Scientist: A patch of greasy helical side chains lies beside a strand with polar backbone groups, so a binder must cover the first without leaving the second buried and unpaired. That is our site on DNA polymerase subunit beta from Bacteroidota, and the binder is a nanobody.

The target sequence is: MALPIEIESNRYKLTELCEKYKVIRLFVFGSLSNGNFNPEKSDVDILAELDEENPVKKGENIMMLWADLEKLFSRKVDLLTSSKMHNPYLQKQIDTTKQLIYDRTSS

The starting binder is: DVQLVESGGGLVQAGGSLRLSCAASGFTMIDNDMYWGRQAPGKGREWVSGIMKGRGQIAYASSVKGRFTISRDNAKNTLYLQMNNLKPEDTALYYCARLAPFGVFYILYWGQGTQVTVSS

Modelled complex:
Amino acid sequence: MALPIEIESNRYKLTELCEKYKVIRLFVFGSLSNGNFNPEKSDVDILAELDEENPVKKGENIMMLWADLEKLFSRKVDLLTSSKMHNPYLQKQIDTTKQLIYDRTSS
Amino acid sequence: DVQLVESGGGLVQAGGSLRLSCAASGFTMIDNDMYWGRQAPGKGREWVSGIMKGRGQIAYASSVKGRFTISRDNAKNTLYLQMNNLKPEDTALYYCARLAPFGVFYILYWGQGTQVTVSS
């Protein structure tokens, strides 16, 4: 499935942020995923699956990732987070509602 | 009705101290990871400190370690940031934040902030 131009034009920077903050997978949802994105008005909706098990370092990474994403997109970012996902139920919800844009384990 | 209300900001000379408060309602602070962040003029938001739910593991950004102390009073449902040896670069709008449940995920929920201005 084709990714939005807003994502493709920032792919290198997004990859850099994901490596910096231990992101396993990154997803978009909302208007970016469903084709209704308004470049002048829309928020950016992102889900990040994080690999950090230390709760303090995970919180640090969440806050800094969020700040860097808002800087990258120059707009409000709604950032949802989840721990490393082992639960098939969580994976099914992600697969049916959100579009994958970064996966550390694939190219 | 979930609220985070920061207070305690103000104008202080370099080397001085301030204590920020974040009064929480609508949730129990001990059950939530809580953070302080800040935003200086013309800069992005910066993580300052966090205290984890339960036993309350604590961490600080390197720029404030040794000068700032995060704490919470679970009976008052209030988060604190004691800021000592303040520097002009600590000037910012300070926010408390909660990592809140959002369905099967989590989202950061921020207060409106309290202004800290450190004069040289």

Colleague: Every structure and effect on binding here is a computed best guess, not a measurement.

Scientist: The first candidate changes the binder's Q to L at position 57, in CDR2, and Y to S at position 106, in CDR3. Q57 grazes target P55 and V56, while Y106 shares a backbone hydrogen bond with target T81. Would it bind better or worse?

Colleague: Neither, predicted binding is similar, so the start remains the working design. L57 grazes target V56, S106 keeps the backbone bond, and binder F105 gains contact with target L90. A main-chain bond presumably has little need of the tyrosine ring.

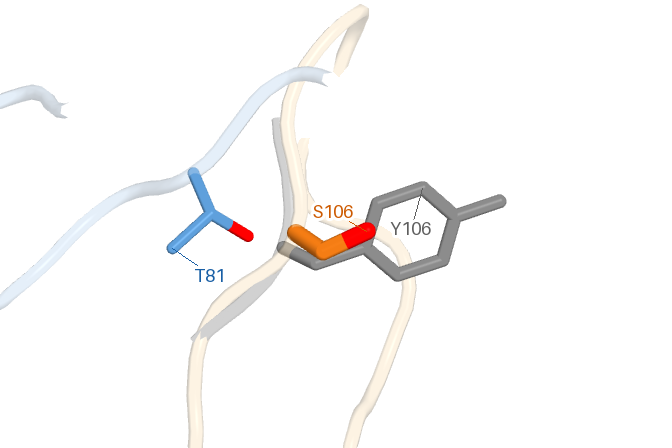
Y to S at position 106 beside target T81, with the old side chain gray, the new one orange and the target blue. Only one of the repeated predictions is pictured each time, with dashes for its possible hydrogen bonds; the description keeps to bonds found in a majority of the models.

Scientist: Binder Y35, in CDR1, rests against target G59 and M63, and binder A59, in CDR2, against target V56. Is Y to L at position 35, with A to L at position 59, bad news for binding?

Colleague: Yes, very bad news in the prediction. No reliable pose emerges. Perhaps leucine cannot replace a flat ring lying over a helical glycine, though crowding at binder position 59 could also contribute.

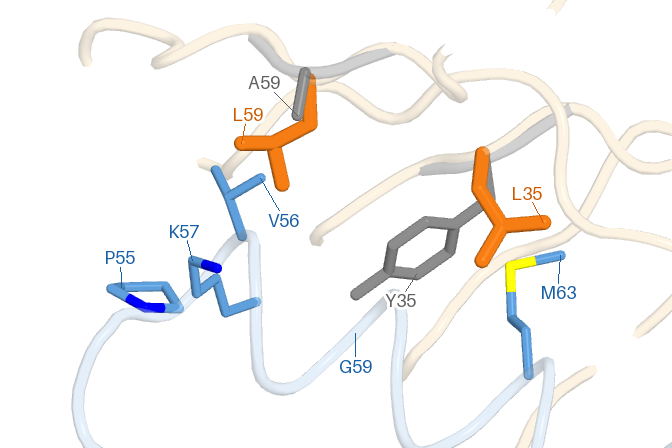
Leucines at positions 35 and 59, overlaid on the earlier pose near target V56, G59 and M63.

Scientist: At those same helix contacts, does Y to R at position 35, with A to V at position 59, cost us anything?

Colleague: Yes, a great deal of predicted binding is lost, and the binder's placement is uncertain. Arginine may bring charge onto a largely nonpolar surface, but its effect cannot be separated from valine's.

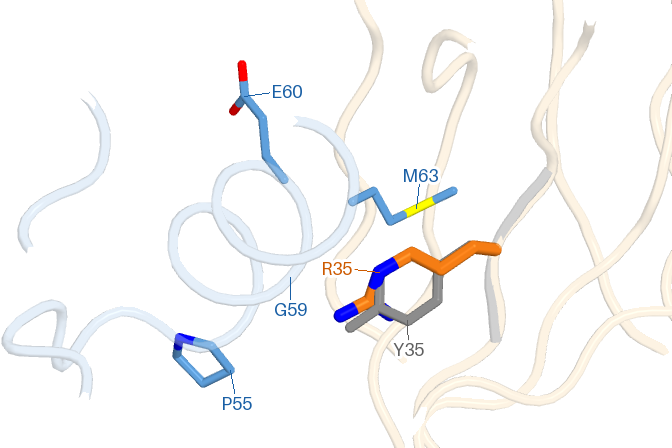
Y to R at position 35, overlaid on the earlier pose near target G59, E60 and M63.

Scientist: Take Y to P at position 106 alone, where the backbone pairs with target T81. Is the effect on affinity positive, negative or null?

Colleague: Negative, as modelled, with no dependable pose. Proline lacks an amide hydrogen and restricts the backbone. Since serine is tolerated here, disrupted strand pairing is a likelier cause than the missing ring.

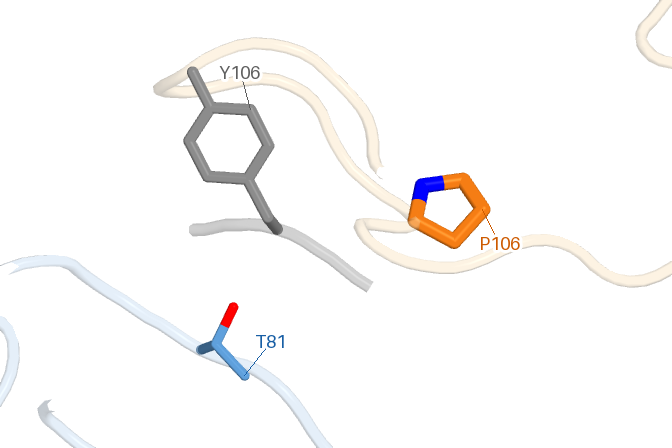
Y to P at position 106, overlaid on the earlier pose beside target T81.

Scientist: In CDR3, L99 touches target I62 and I107 touches target L80. Is the binder improved by L to M at position 99 and I to Y at position 107?

Colleague: It appears not; predicted binding hardly moves, so neither is kept. Both replacements retain their partners, and binder F105 adds target L90. These positions seem to accept other sizeable side chains.

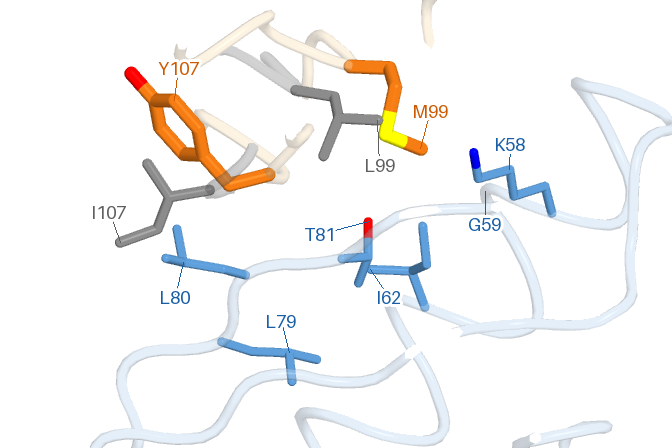
M99 and Y107 replacing the binder's leucine and isoleucine, near target I62 and L80.

Scientist: Would binding be better or worse after Y to W at position 35 and Y to F at position 106? The first tyrosine covers target G59 and M63, and the second pairs with target T81.

Colleague: Far worse, the prediction suggests, and no contacts can be trusted. Phenylalanine can still offer the same backbone bond, so suspicion falls on tryptophan, which may be too broad for its place against the helix.

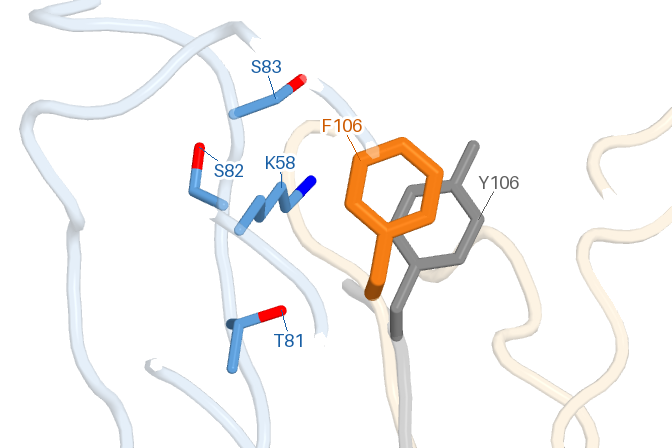
Y to F at position 106, with target K58, T81 and S82.

Scientist: In CDR3, F102 leans on target L80, and L108 on target I62 and M63. Is it bad news to change F to Y at position 102 and L to W at position 108?

Colleague: Yes, binding is expected to weaken, and the pose is unresolved. Tryptophan might crowd the helix, or the added hydroxyl might sit poorly beside the target's leucine.

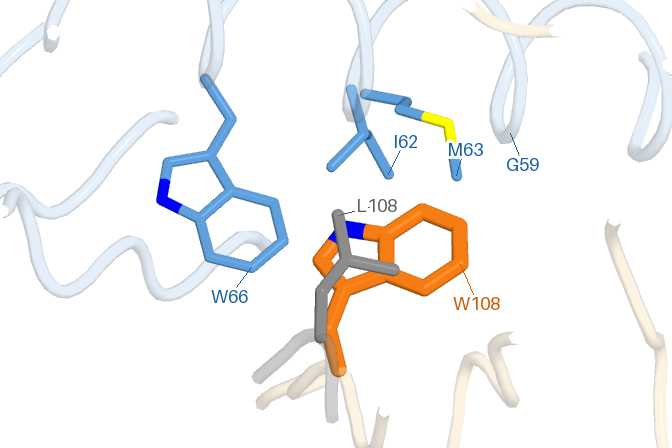
L to W at position 108, with target I62, M63 and W66.

Scientist: In the same loop, V104 contacts target L90, while F105 nestles among target L47, L80, S82 and I94. Do V to Y at position 104 and F to P at position 105 cost anything?

Colleague: Yes, modelled binding drops, with no convincing arrangement of the complex. Proline probably leaves that hydrophobic cluster unfilled and bends the loop, although the bulkier residue at 104 may share the blame.

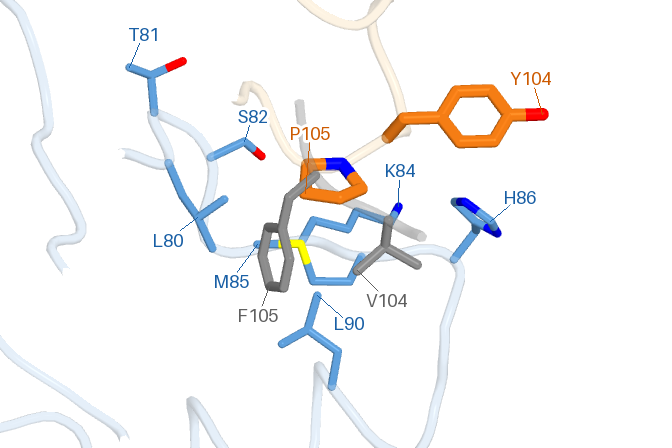
V to Y at position 104 and F to P at position 105, near target L80, S82 and L90.

Scientist: Next come Y to G at position 35 and L to F at position 99, replacing contacts with target G59, M63 and I62. Positive, negative or null?

Colleague: Strongly negative for predicted affinity, and the binder finds no clear placement. Glycine removes the side chain altogether, and a larger residue at 99 apparently cannot compensate, or adds trouble of its own.

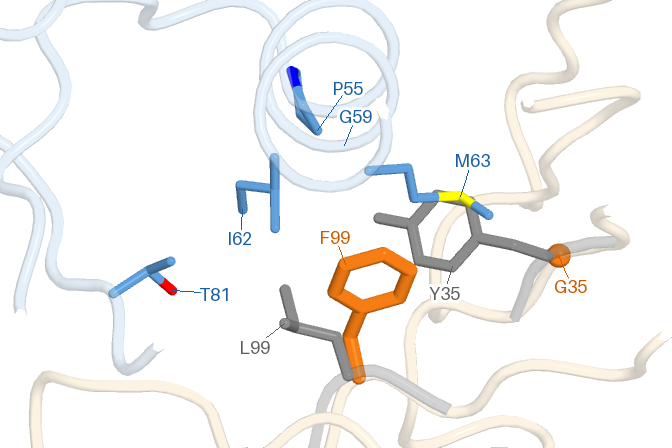
The G35 and F99 substitutions, overlaid on the earlier pose near target G59, I62 and M63.

Scientist: Binder M29, in CDR1, has no consistent target contact, and I107 lies against target L80. Do M to V at position 29 and I to T at position 107 improve the binder?

Colleague: It appears so; predicted binding improves, and this becomes the working design. T107 hydrogen-bonds to the backbone of target L79, and binder Y106 gains another backbone hydrogen bond to target T81, while binder A59 loses target V56. Better polar pairing along the strand is a plausible reason, though V29 could help indirectly.

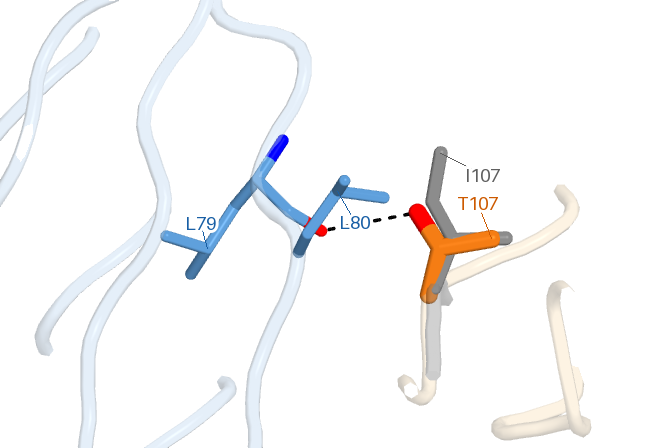
I to T at position 107, with target L79 and L80.

Scientist: From there, would Y to T at position 35 and V to M at position 104 bind better or worse? The tyrosine meets target G59 and M63, the valine target L90.

Colleague: Much worse, by the prediction, with no credible pose. Threonine is probably too short to stand in for the ring, though methionine's share is unknown.

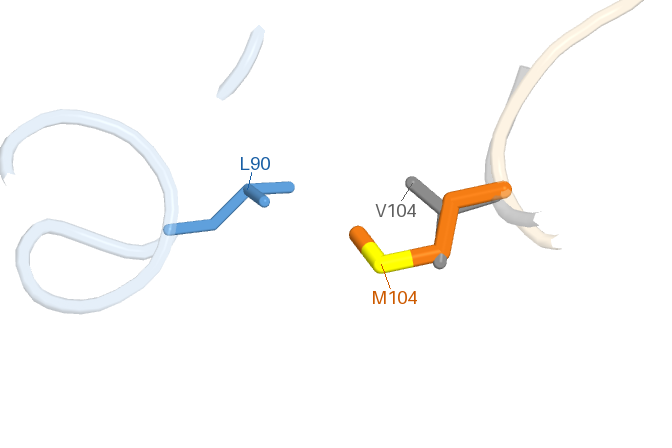
V to M at position 104, overlaid on the earlier pose beside target L90.

Scientist: Binder G54, in CDR2, makes no lasting contact, and T107 bonds to the backbone of target L79. Are G to N at position 54 and T to R at position 107 bad news?

Colleague: No, good news for predicted binding, and both enter the working design. R107 trades that bond for a salt bridge with target D78 and contact with target L80. N54 has no steady partner, and binder Q57 loses its contact with target V56. Arginine likely suits this spot because its hydrocarbon stem covers leucine while its charged tip reaches aspartate, but neither substitution is isolated.

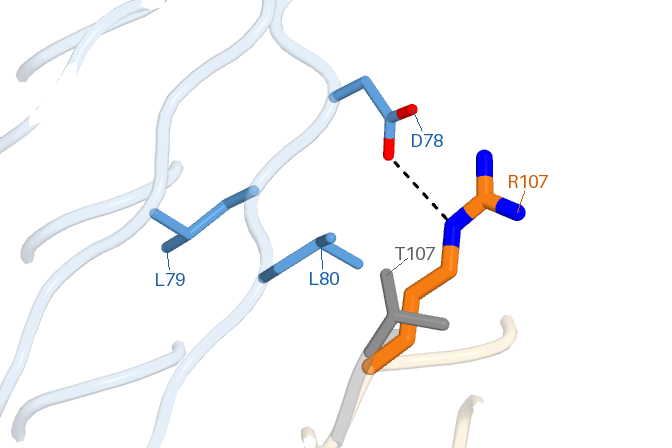
T to R at position 107, with target D78, L79 and L80.

Scientist: Is there a cost to F to I at position 102 and F to Y at position 105? Both rings touch target L80, and F105 also meets target L47 and I94.

Colleague: Yes, computed binding falls. I102 only brushes target L80, while Y105 keeps the old partners and adds target S82. Either thinner packing at 102 or a hydroxyl in greasy surroundings could explain it.

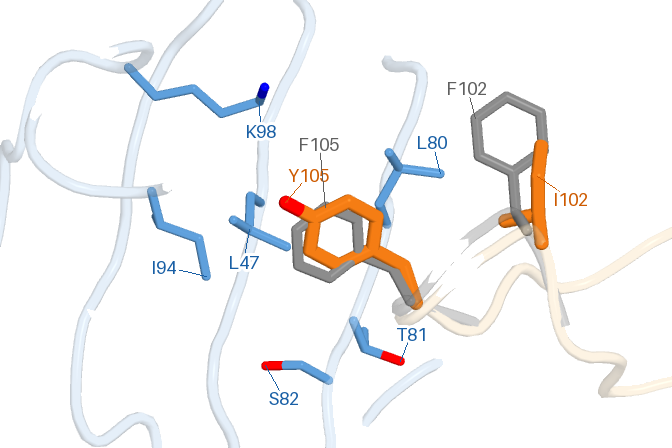
F to I at position 102 and F to Y at position 105, near target L47, L80 and I94.

Scientist: Suppose F to Y at position 105, in that same cluster, comes with Y to L at position 35, over target G59 and M63. Which way does affinity move, if at all?

Colleague: Sharply down in the prediction, leaving no reliable pose. The drop exceeds that of the previous Y105 candidate, which again points toward the loss of Y35.

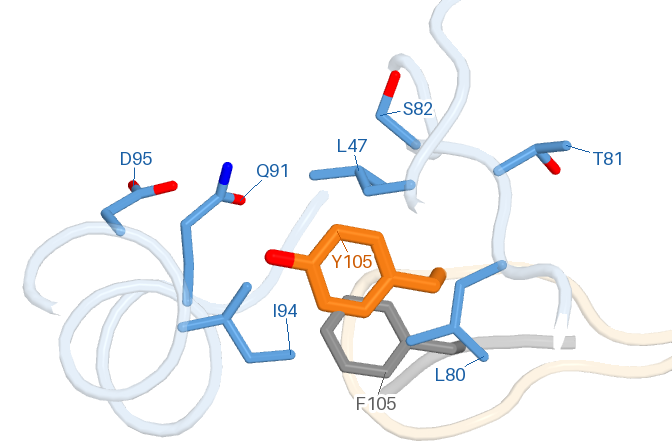
F to Y at position 105, with target L47, L80, I94 and D95.

Scientist: Binder M52, in CDR2, sits against target P55 and V56. Is the binder improved by M to S at position 52 alone?

Colleague: It appears so, and the predicted gain puts S52 in the working design. Serine touches only target P55, and binder Y35 loses contact with target M63. Those losses don't explain the improvement; possibly a smaller residue lets the binder settle more comfortably at the start of the helix.

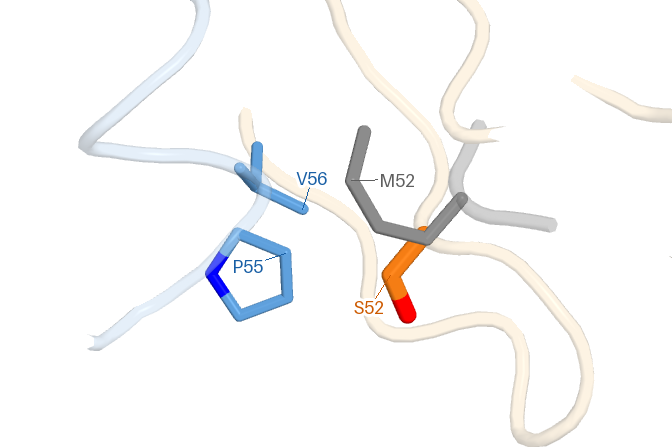
M to S at position 52, with target P55 and V56.

Scientist: Binder F105 now touches target L47, L80, I94 and K98, while R107 engages target D78 and L80. Would F to Y at position 105 with R to T at position 107 be better or worse?

Colleague: Worse, as predicted, so neither stays. Y105 hydrogen-bonds to target D95 and exchanges target K98 for S82 and Q91. T107 bonds to the backbone of target L79, and binder Y35 regains target M63. The new bonds may not repay losing the salt bridge and stripping water from the tyrosine hydroxyl.

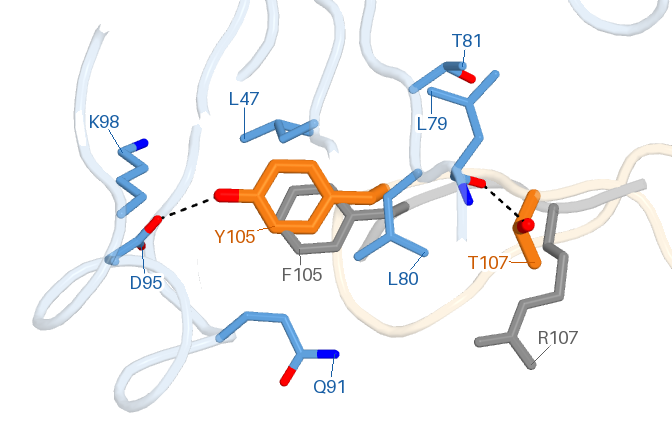
F to Y at position 105 and R to T at position 107, near target L79, L80 and D95.

Scientist: Binder F102 rests on target L80, and V104 now lacks a steady partner. Is F to I at position 102, with V to D at position 104, bad news?

Colleague: No, neither good nor bad for expected binding, and the working design stands. I102 skims target L80, and D104 touches target L90. Unless aspartate offsets a loss, isoleucine is tolerated, which makes Y105 the likelier culprit in their earlier pairing.

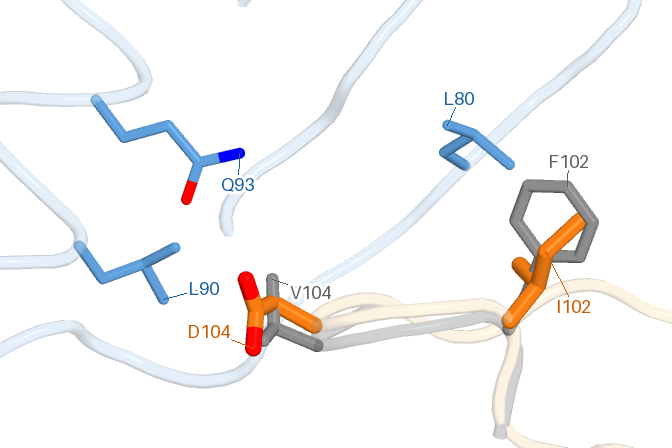
F to I at position 102 and V to D at position 104, near target L80, L90 and Q93.

Scientist: Which candidate comes out best overall?

Colleague: The one carrying V29, S52, N54 and R107, which is predicted to bind far better than the start, with a confidently modelled interface.

Its sequence is: DVQLVESGGGLVQAGGSLRLSCAASGFTVIDNDMYWGRQAPGKGREWVSGISKNRGQIAYASSVKGRFTISRDNAKNTLYLQMNNLKPEDTALYYCARLAPFGVFYRLYWGQGTQVTVSS

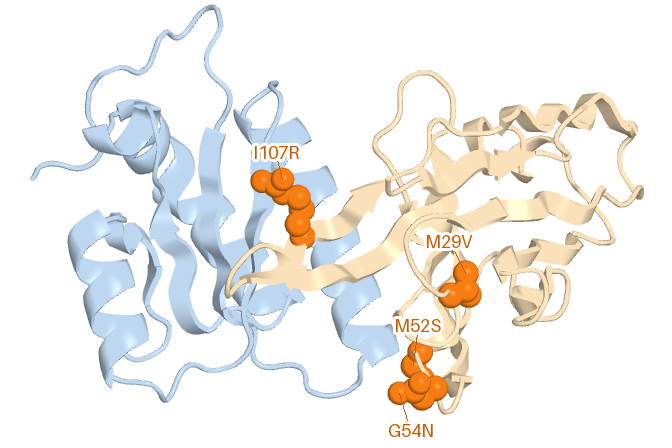
The whole final complex, with the target pale blue, the binder pale orange and side chains differing from the start as orange spheres.

Scientist: So what does this target want from a binder?

Colleague: On the helix, the predictions favor tyrosine at binder position 35, which finally lies over target G59 and hydrogen-bonds to the backbone of target P55. Every candidate replacing it fares far worse, though always alongside another substitution. Nearby, small serine is preferred to methionine at 52. Binder L99 and L108, with framework R45, W47 and W110, cover more of the helix, including target I62, M63 and W66.

Along the strand, they favor phenylalanine at binder position 105 among target L47, L80 and I94, a backbone at 106 free to pair with target T81, and arginine at 107 reaching target D78. Positions 102 and 104 seem more forgiving. They argue against proline at 106 and, less certainly because the substitutions come in pairs, against proline or tyrosine at 105 and tryptophan at 108.